The surface this binder covers is largely helical: it runs from the N-terminus of a MarR family transcriptional regulator from Bacillota, along a long helix bearing aromatic and polar side chains, to a loop and a patch of mostly small and aliphatic residues. The binder is a 66-residue minibinder with two helices joined by a loop. Nothing here was made or tested; all structures and binding effects are computed.

Target: MATYTHCINFVLTIAQHEVFLTFSETLSKFGITPGQYGVLACLWESQGGITPKEIASALHVENSTISGVLDRMQKQGLVTRILNPENRRSIHVKATAKGMALKEPLLQEVEQLNQQVLQDLTAQEQVQLFNLLRRIKGVSIDTM

Starting binder: QEGRISAREALRRYRSANRRYLEAQWSGEPPNAPEIMRELFRELMSAFIELIEAIEAEAEEEAEEQ

Structure prediction before any mutation:
């Protein structure tokens, strides 16, 4: 039975794995993982930093996962934890100068990686792919 | 047969393999991530196939009992 080869879970798992390997190989040249890129992307657009819980929510991962990732990034000098000046019980995360300096080269590299991964799709198909993926139940890709 | 597992147990194993795979994606350090990720991916896909086969086997058993 070829049922699992037409299963959306099977197809998406293979696609995600191949994309992850491609991104991971290239981003390793910057000393970061695709997950760490995701964290930096959340931080580059924030004013005054954001909480670990907000990062976990934006990236759709468990709080404990983000805590471990942030520990490693802080050890690498990419992020820092600060107290919220308006609420001393709240810890915010900010990109360091080193983490901010990575913004432009990483955004350029990720754009090129997207084109590499999607190169066999027409521009119309690429737009439709993203639109269709957002319509899958439970998928939330929020750019706010 | 001693090696056969229920769909429920196969689901638990699949969820565990999936968790390990996703956690490694987040926690792995370059450049050794590709080797580790390929090994974890093989385990994940094996568990997925076993789950589908277990579900189908139980469904066939239920249909034959009718």

Replacements are always in the binder. Each variant is built on, and compared with, the baseline, meaning the best design so far.

We begin in helix 1 with p.Gln25Leu, which is disfavored by the calculation. Gln25 hydrogen-bonds to target Gln16 and rests against target Phe20. Leucine cannot make that bond, which may matter, but the variant has no reliable pose to inspect.

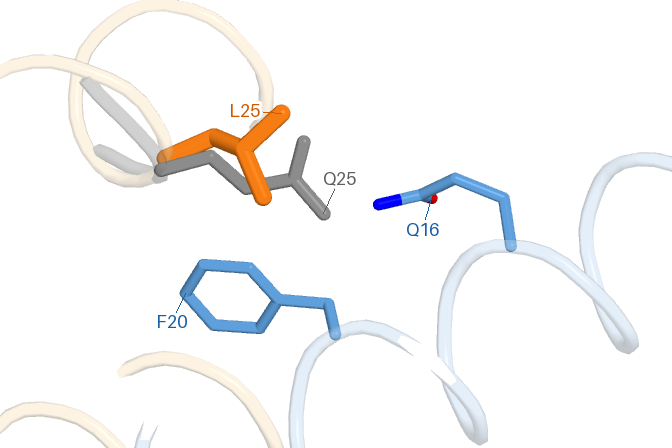
Replacement p.Gln25Leu near target Gln16 and Phe20, with the old side chain gray, the new one orange and target residues blue. Only one of the repeated predictions is pictured each time, with dashes for its possible hydrogen bonds; the discussion ignores those that don't recur across predictions.

In the loop, p.Gly28Leu is predicted to be neutral. Leucine, like glycine, only grazes target Thr33. Binder Glu29 gains contact with target Arg72, and binder Pro30 with target Ile32, to no net advantage. Gly28 stays.

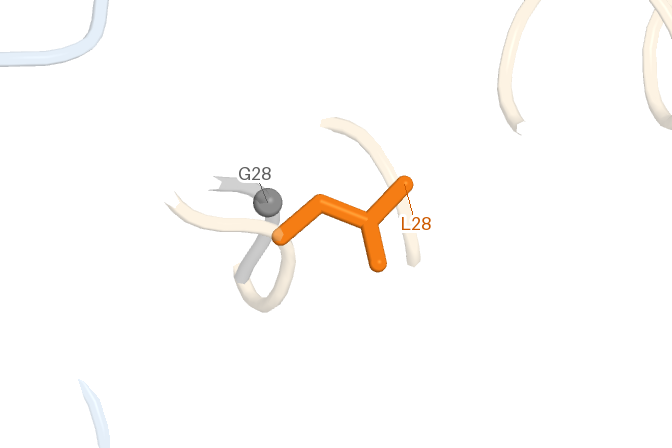
Replacement p.Gly28Leu, with no target residue near enough to draw.

With p.Arg38His in helix 2, predicted affinity is essentially unchanged. Arginine lies against target Leu21, while the shorter histidine just brushes it and target His17. That packing seems to contribute little, and the baseline stands.

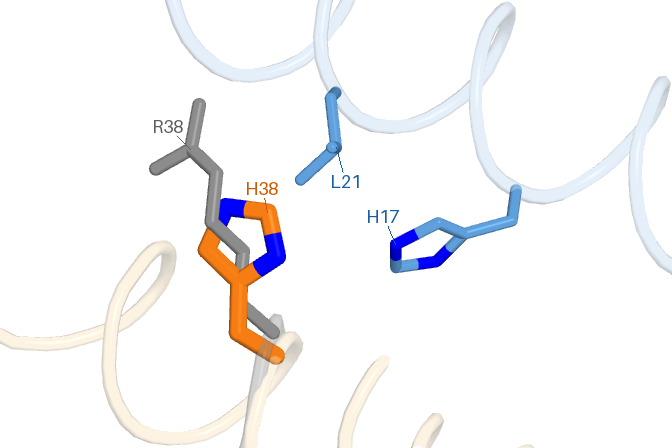
Replacement p.Arg38His beside target His17 and Leu21.

Farther along helix 2, p.Ile52Phe comes out ahead in the prediction. Isoleucine scarcely reaches target Tyr4, whereas phenylalanine packs against target Ala2, Thr3 and Tyr4. The longer, flat side chain probably covers N-terminal surface that was left open. Phe52 joins the baseline.

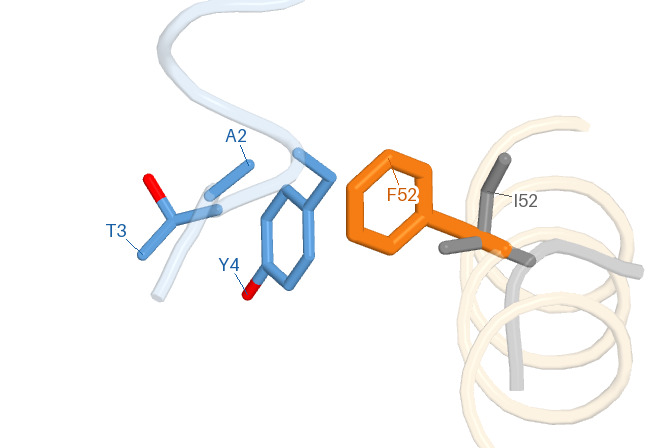
Replacement p.Ile52Phe with target Ala2, Thr3 and Tyr4.

The combination p.Trp26Met/p.Ala33Ile/p.Pro34Ile is predicted to be beneficial. In helix 1, methionine retains tryptophan's contacts with target Gly35, Val61 and Thr65, and trades target Leu59 for Val69. At the start of helix 2, two positions without steady contacts now engage: Ile33 meets target Phe20 and Thr33, and Ile34 meets target Ser24 and Glu25. Binder Pro30 also settles onto the target loop from Gly31 to Thr33. Broader nonpolar packing is a plausible cause, though no single replacement can be credited. All three are carried forward.

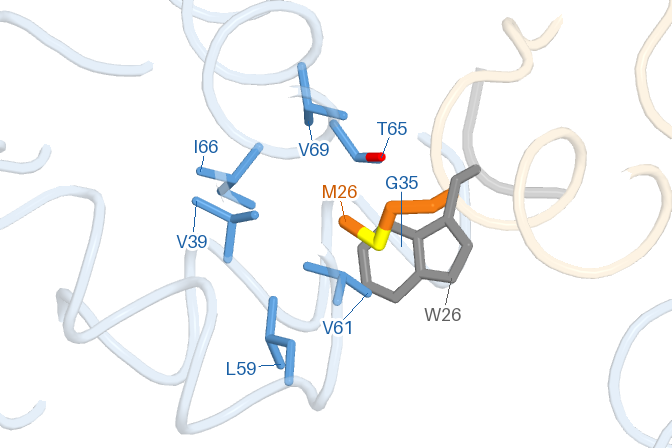
Replacement p.Trp26Met among target Gly35, Leu59, Val61, Thr65 and Val69.

Predicted affinity is lower for p.Tyr14Phe/p.Met26Ser/p.Glu56Val. Without its hydroxyl, binder residue 14 loses the hydrogen bond to target Asn9. Serine is too short to do more than skim target Val61, Thr65 and Val69, and valine gives up glutamate's hydrogen bond to target Thr3. Any of these losses could contribute, and binder Met45 reaching target Ile14 does not compensate.

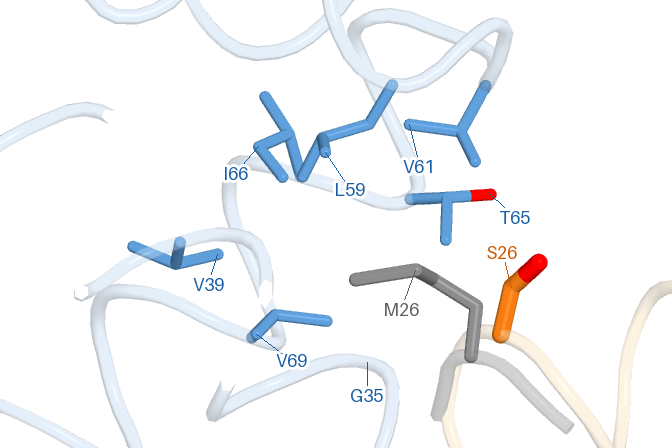
Replacement p.Met26Ser facing target Gly35, Val61, Thr65 and Val69.

The variant p.Glu2Pro/p.Gln25Leu/p.Phe48Glu falls far behind in the prediction and has no dependable pose. Binder Glu2 has no steady contact to lose, but Leu25 was already disfavored alone. In helix 2, Phe48 packs against target Tyr4, Cys7 and Phe10, where burying a carboxylate would probably be costly.

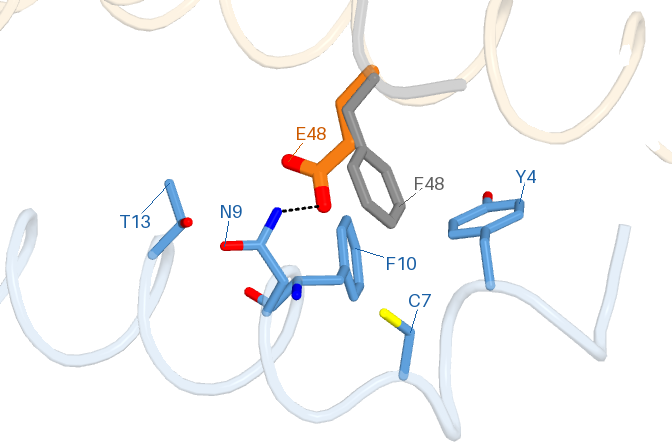
Replacement p.Phe48Glu near target Tyr4, Cys7 and Phe10.

Back in helix 1, p.Gln25Tyr is predicted to be deleterious. The ring keeps contact with target Phe20 and reaches target Gly35, but this position's hydrogen bond to target Gln16 disappears, although binder Tyr21 forms one instead. Taken with the leucine variant, this suggests that glutamine's amide suits the site better than added hydrophobic surface.

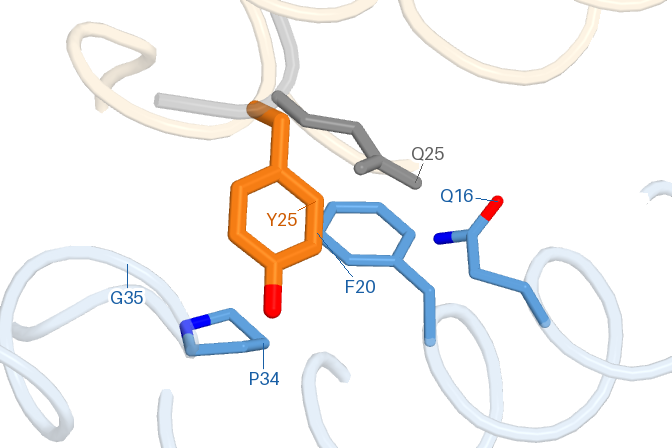
Replacement p.Gln25Tyr with target Gln16, Phe20 and Gly35.

The calculation strongly disfavors p.Arg38Lys/p.Leu44Tyr/p.Phe48His, all in helix 2. Lysine preserves the contact with target Leu21, and Tyr44 packs against target Thr13, which leucine only grazed; binder Met45 reaches it too. His48, however, keeps target Phe10 while exchanging Tyr4 and Cys7 for Asn9, and binder Phe52 loses target Thr3. Poorer packing at the target's N-terminus is a likely explanation, though the replacements are not separated.

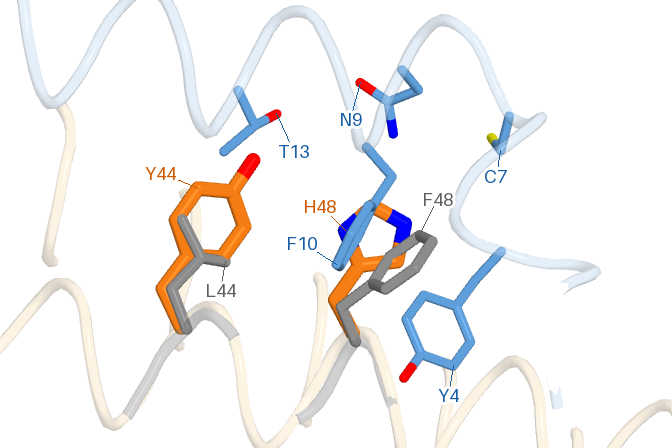
Replacements p.Phe48His/p.Leu44Tyr near target Tyr4, Cys7, Asn9, Phe10 and Thr13.

Late in helix 2, p.Glu56Leu is predicted to be harmless. The hydrogen bond to target Thr3 goes, and leucine finds no steady partner. The bond thus appears dispensable, which points toward position 14 or 26 for the loss in the earlier Val56 variant. Glu56 remains.

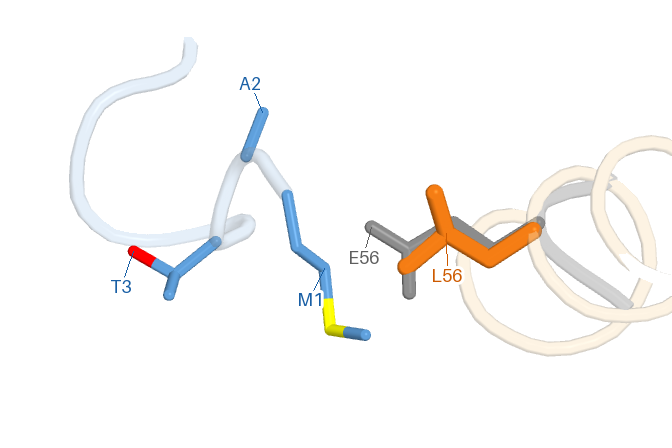
Replacement p.Glu56Leu beside target Met1, Ala2 and Thr3.

For p.Pro30Leu/p.Ile34Tyr/p.Ile49Arg, the prediction is about level with the baseline. Leu30 keeps proline's contacts with target Gly31, Ile32 and Thr33 and adds Ser28. Tyr34 leaves target Ser24 and Glu25 for Leu21, while Arg49 lies against target Tyr4 as isoleucine does. The packing is rearranged, perhaps with offsetting effects, and none of these replacements is retained.

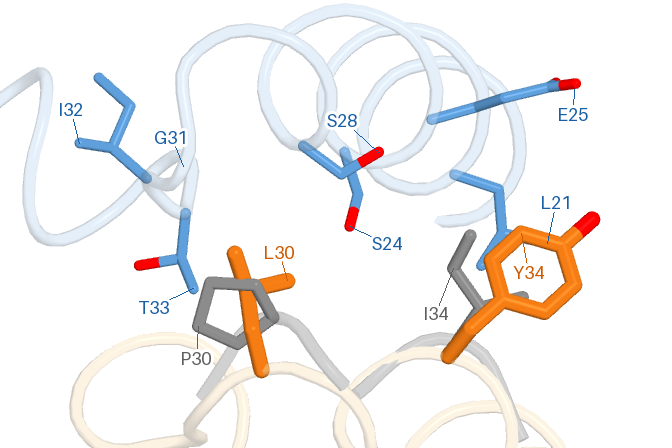
Replacements p.Pro30Leu/p.Ile34Tyr along target Leu21, Ser24, Glu25, Ser28 and Gly31 to Thr33.

Predicted affinity is much lower with p.Phe52Pro, and no pose can be assigned with confidence. The ring that covers target Thr3 and Tyr4 is gone. Proline also lacks the backbone NH that a helix needs, so it may distort helix 2 as well.

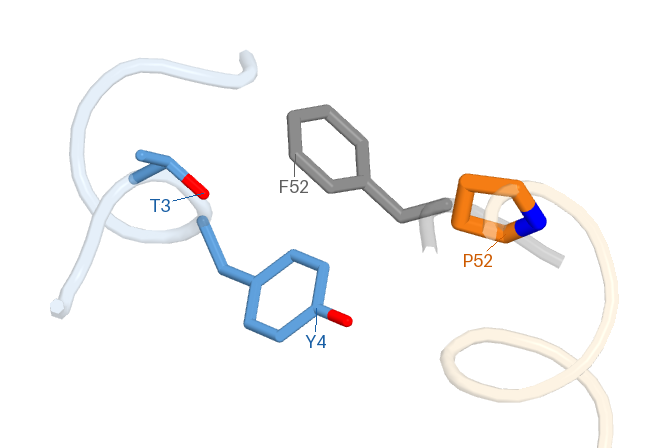
Replacement p.Phe52Pro near target Thr3 and Tyr4.

Next, p.Tyr14His/p.Glu29His/p.Leu44Pro is predicted to be very harmful. In the baseline, Tyr14 hydrogen-bonds to target Asn9, Glu29 forms a salt bridge with target Arg72, and Leu44 lightly touches target Thr13. Histidine is shorter than tyrosine and lacks glutamate's negative charge, and proline could disrupt the middle of helix 2. With no trustworthy pose, these remain possibilities.

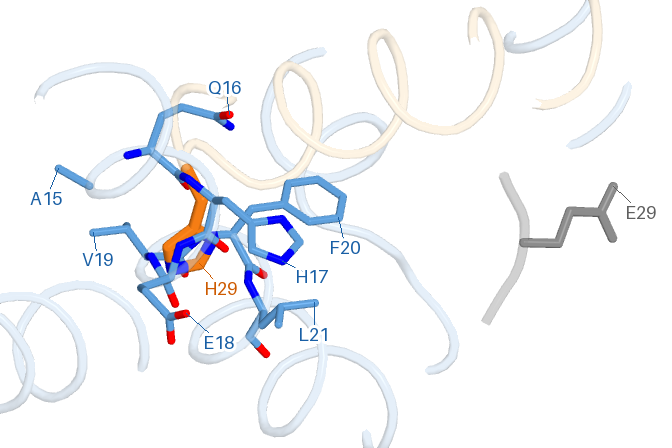
Replacement p.Glu29His, with the variant laid onto the earlier design's pose and target Ala15 to Leu21 drawn.

In helix 2, p.Met37Gln makes no appreciable difference to the prediction. Glutamine, similar in length and flexibility, lies against target Phe20 as methionine does, and binder Tyr21 gains a hydrogen bond to target Gln16. The position seems to tolerate polarity, but Met37 is kept.

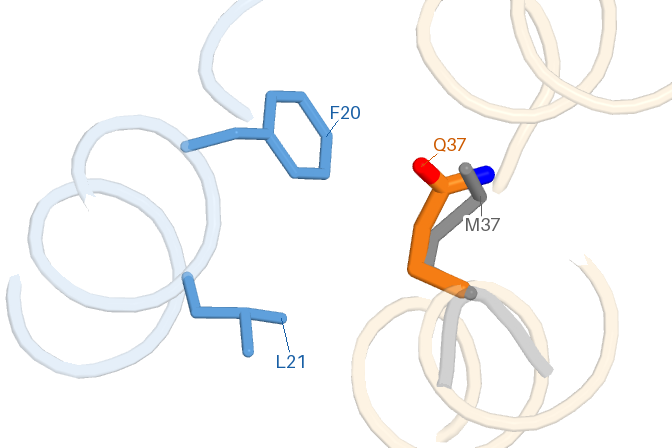
Replacement p.Met37Gln beside target Phe20 and Leu21.

The set p.Glu23Asn/p.Phe41Tyr/p.Phe48Trp comes out behind in the prediction. Asn23 in helix 1 keeps the hydrogen bond to target Thr65 but loses glutamate's packing there. Tyr41 still meets target Thr13, Ile14 and His17, and Trp48 still meets target Tyr4, Cys7 and Phe10. Binder Met45 gains target Thr13, while binder Tyr21 no longer packs against target His17. The larger rings may shift a close fit, but the contacts single out no cause.

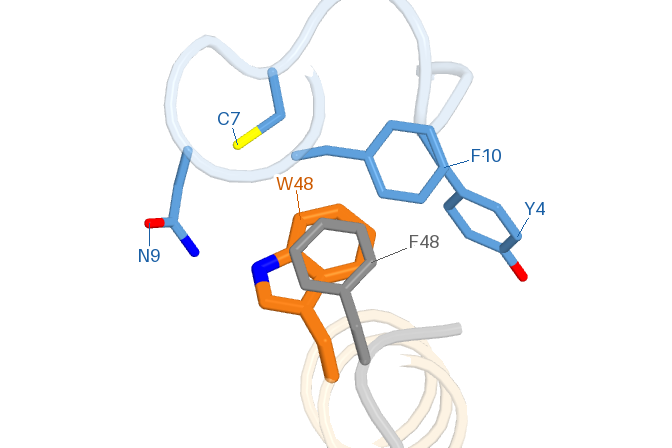
Replacement p.Phe48Trp among target Tyr4, Cys7, Asn9 and Phe10.

On its own, p.Ile49Arg is predicted to be neutral. Both side chains pack against target Tyr4, arginine presumably using its aliphatic stem while its charge stays in solvent. The baseline keeps isoleucine.

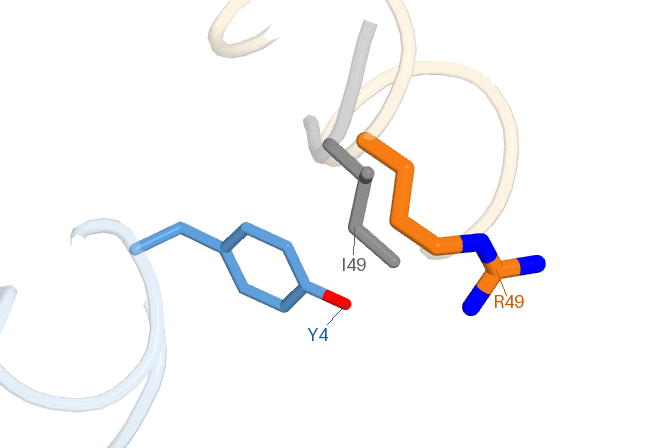
Replacement p.Ile49Arg next to target Tyr4.

In the loop, p.Glu29Asp leaves predicted affinity about the same. The shorter aspartate loses packing against target Arg72 but maintains the salt bridge, so either acid seems adequate. Glu29 stays.

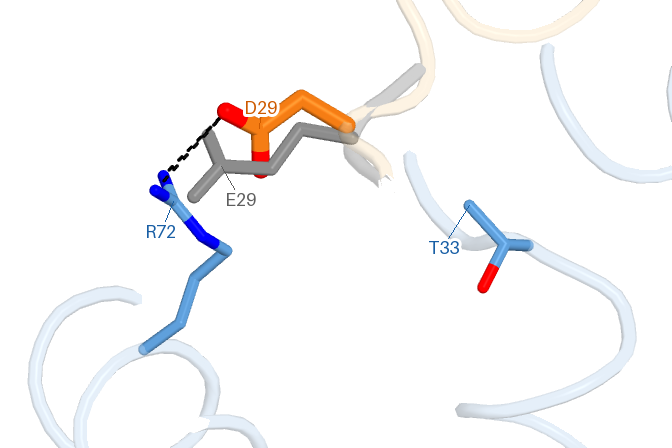
Replacement p.Glu29Asp with target Thr33 and Arg72.

The variant p.Ile34Lys/p.Met37Trp/p.Ile49His is heavily disfavored by the calculation. Lys34 exchanges packing on target Ser24 and Glu25 for a salt bridge to Glu25. Trp37 spans target Phe20 and Ser24, and His49 keeps target Tyr4. Meanwhile, binder Pro30 loses its hold on target Gly31, Ile32 and Thr33. Tryptophan's bulk or the lysine may lift the binder's loop away; whatever the cause, the new salt bridge does not make up for it.

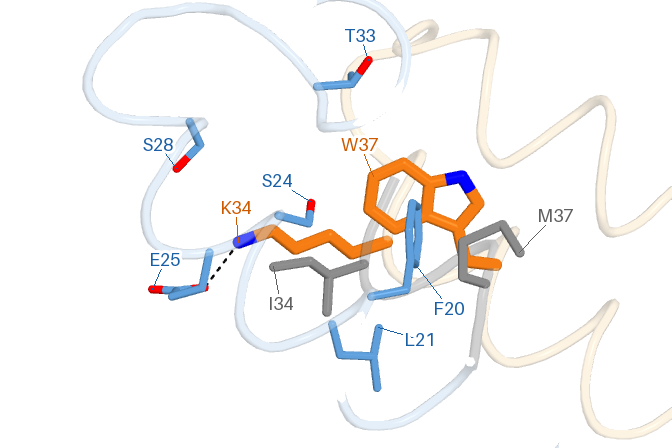
Replacements p.Met37Trp/p.Ile34Lys near target Phe20, Leu21, Ser24, Glu25 and Thr33.

The loop replacement p.Pro31Glu is predicted to be helpful. Neither residue touches the target steadily, so contacts do not explain the gain; a change in loop flexibility or charge is only a guess. Glu31 is adopted.

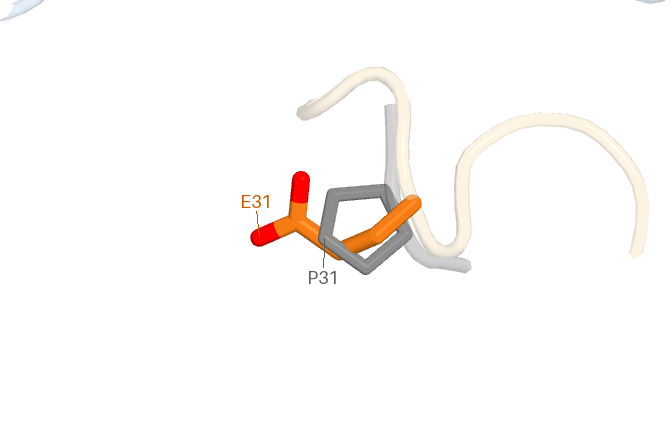
Replacement p.Pro31Glu, with no target residue within drawing range.

That variant is the best overall. It carries p.Trp26Met/p.Pro31Glu/p.Ala33Ile/p.Pro34Ile/p.Ile52Phe, has a confidently modelled interface, and comes out far ahead of the starting binder in the prediction.

Final binder: QEGRISAREALRRYRSANRRYLEAQMSGEPENIIEIMRELFRELMSAFIELFEAIEAEAEEEAEEQ

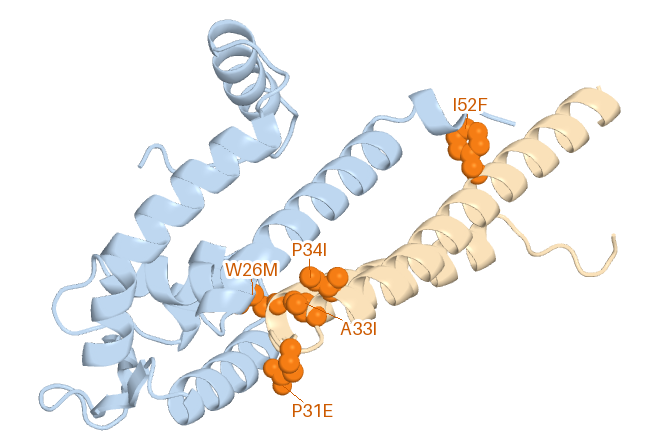
The whole final complex, with the target pale blue, the binder pale orange and side chains that differ from the start as orange spheres.

For this target, the predictions favor continuous nonpolar packing along the binder's helix 2: phenylalanine at 52 over target Thr3 and Tyr4, phenylalanine at 48 against target Tyr4, Cys7 and Phe10, and Phe41 and Met45 along the long target helix. Around the binder's loop, they favor Met26 on the target's Val61 and Val69 patch together with Ile33 and Ile34, in a design where Pro30 lies against target Gly31 to Thr33. Glutamate is preferred to proline at 31.

Among polar contacts, the clearest predicted preference is for binder Gln25, bonded to target Gln16. The best design also retains Tyr14, Tyr21 and Glu23, bonded to target Asn9, His17 and Thr65 respectively, and an acid at 29 facing target Arg72, though their individual worth is not established. Binder positions 28, 37, 38, 49 and 56 tolerate the single replacements tried. The predictions argue against leucine or tyrosine at 25 and proline inside helix 2. Less certainly, since these changes came in combinations, they also argue against replacing Phe48, shrinking residue 26, or pairing lysine at 34 with tryptophan at 37.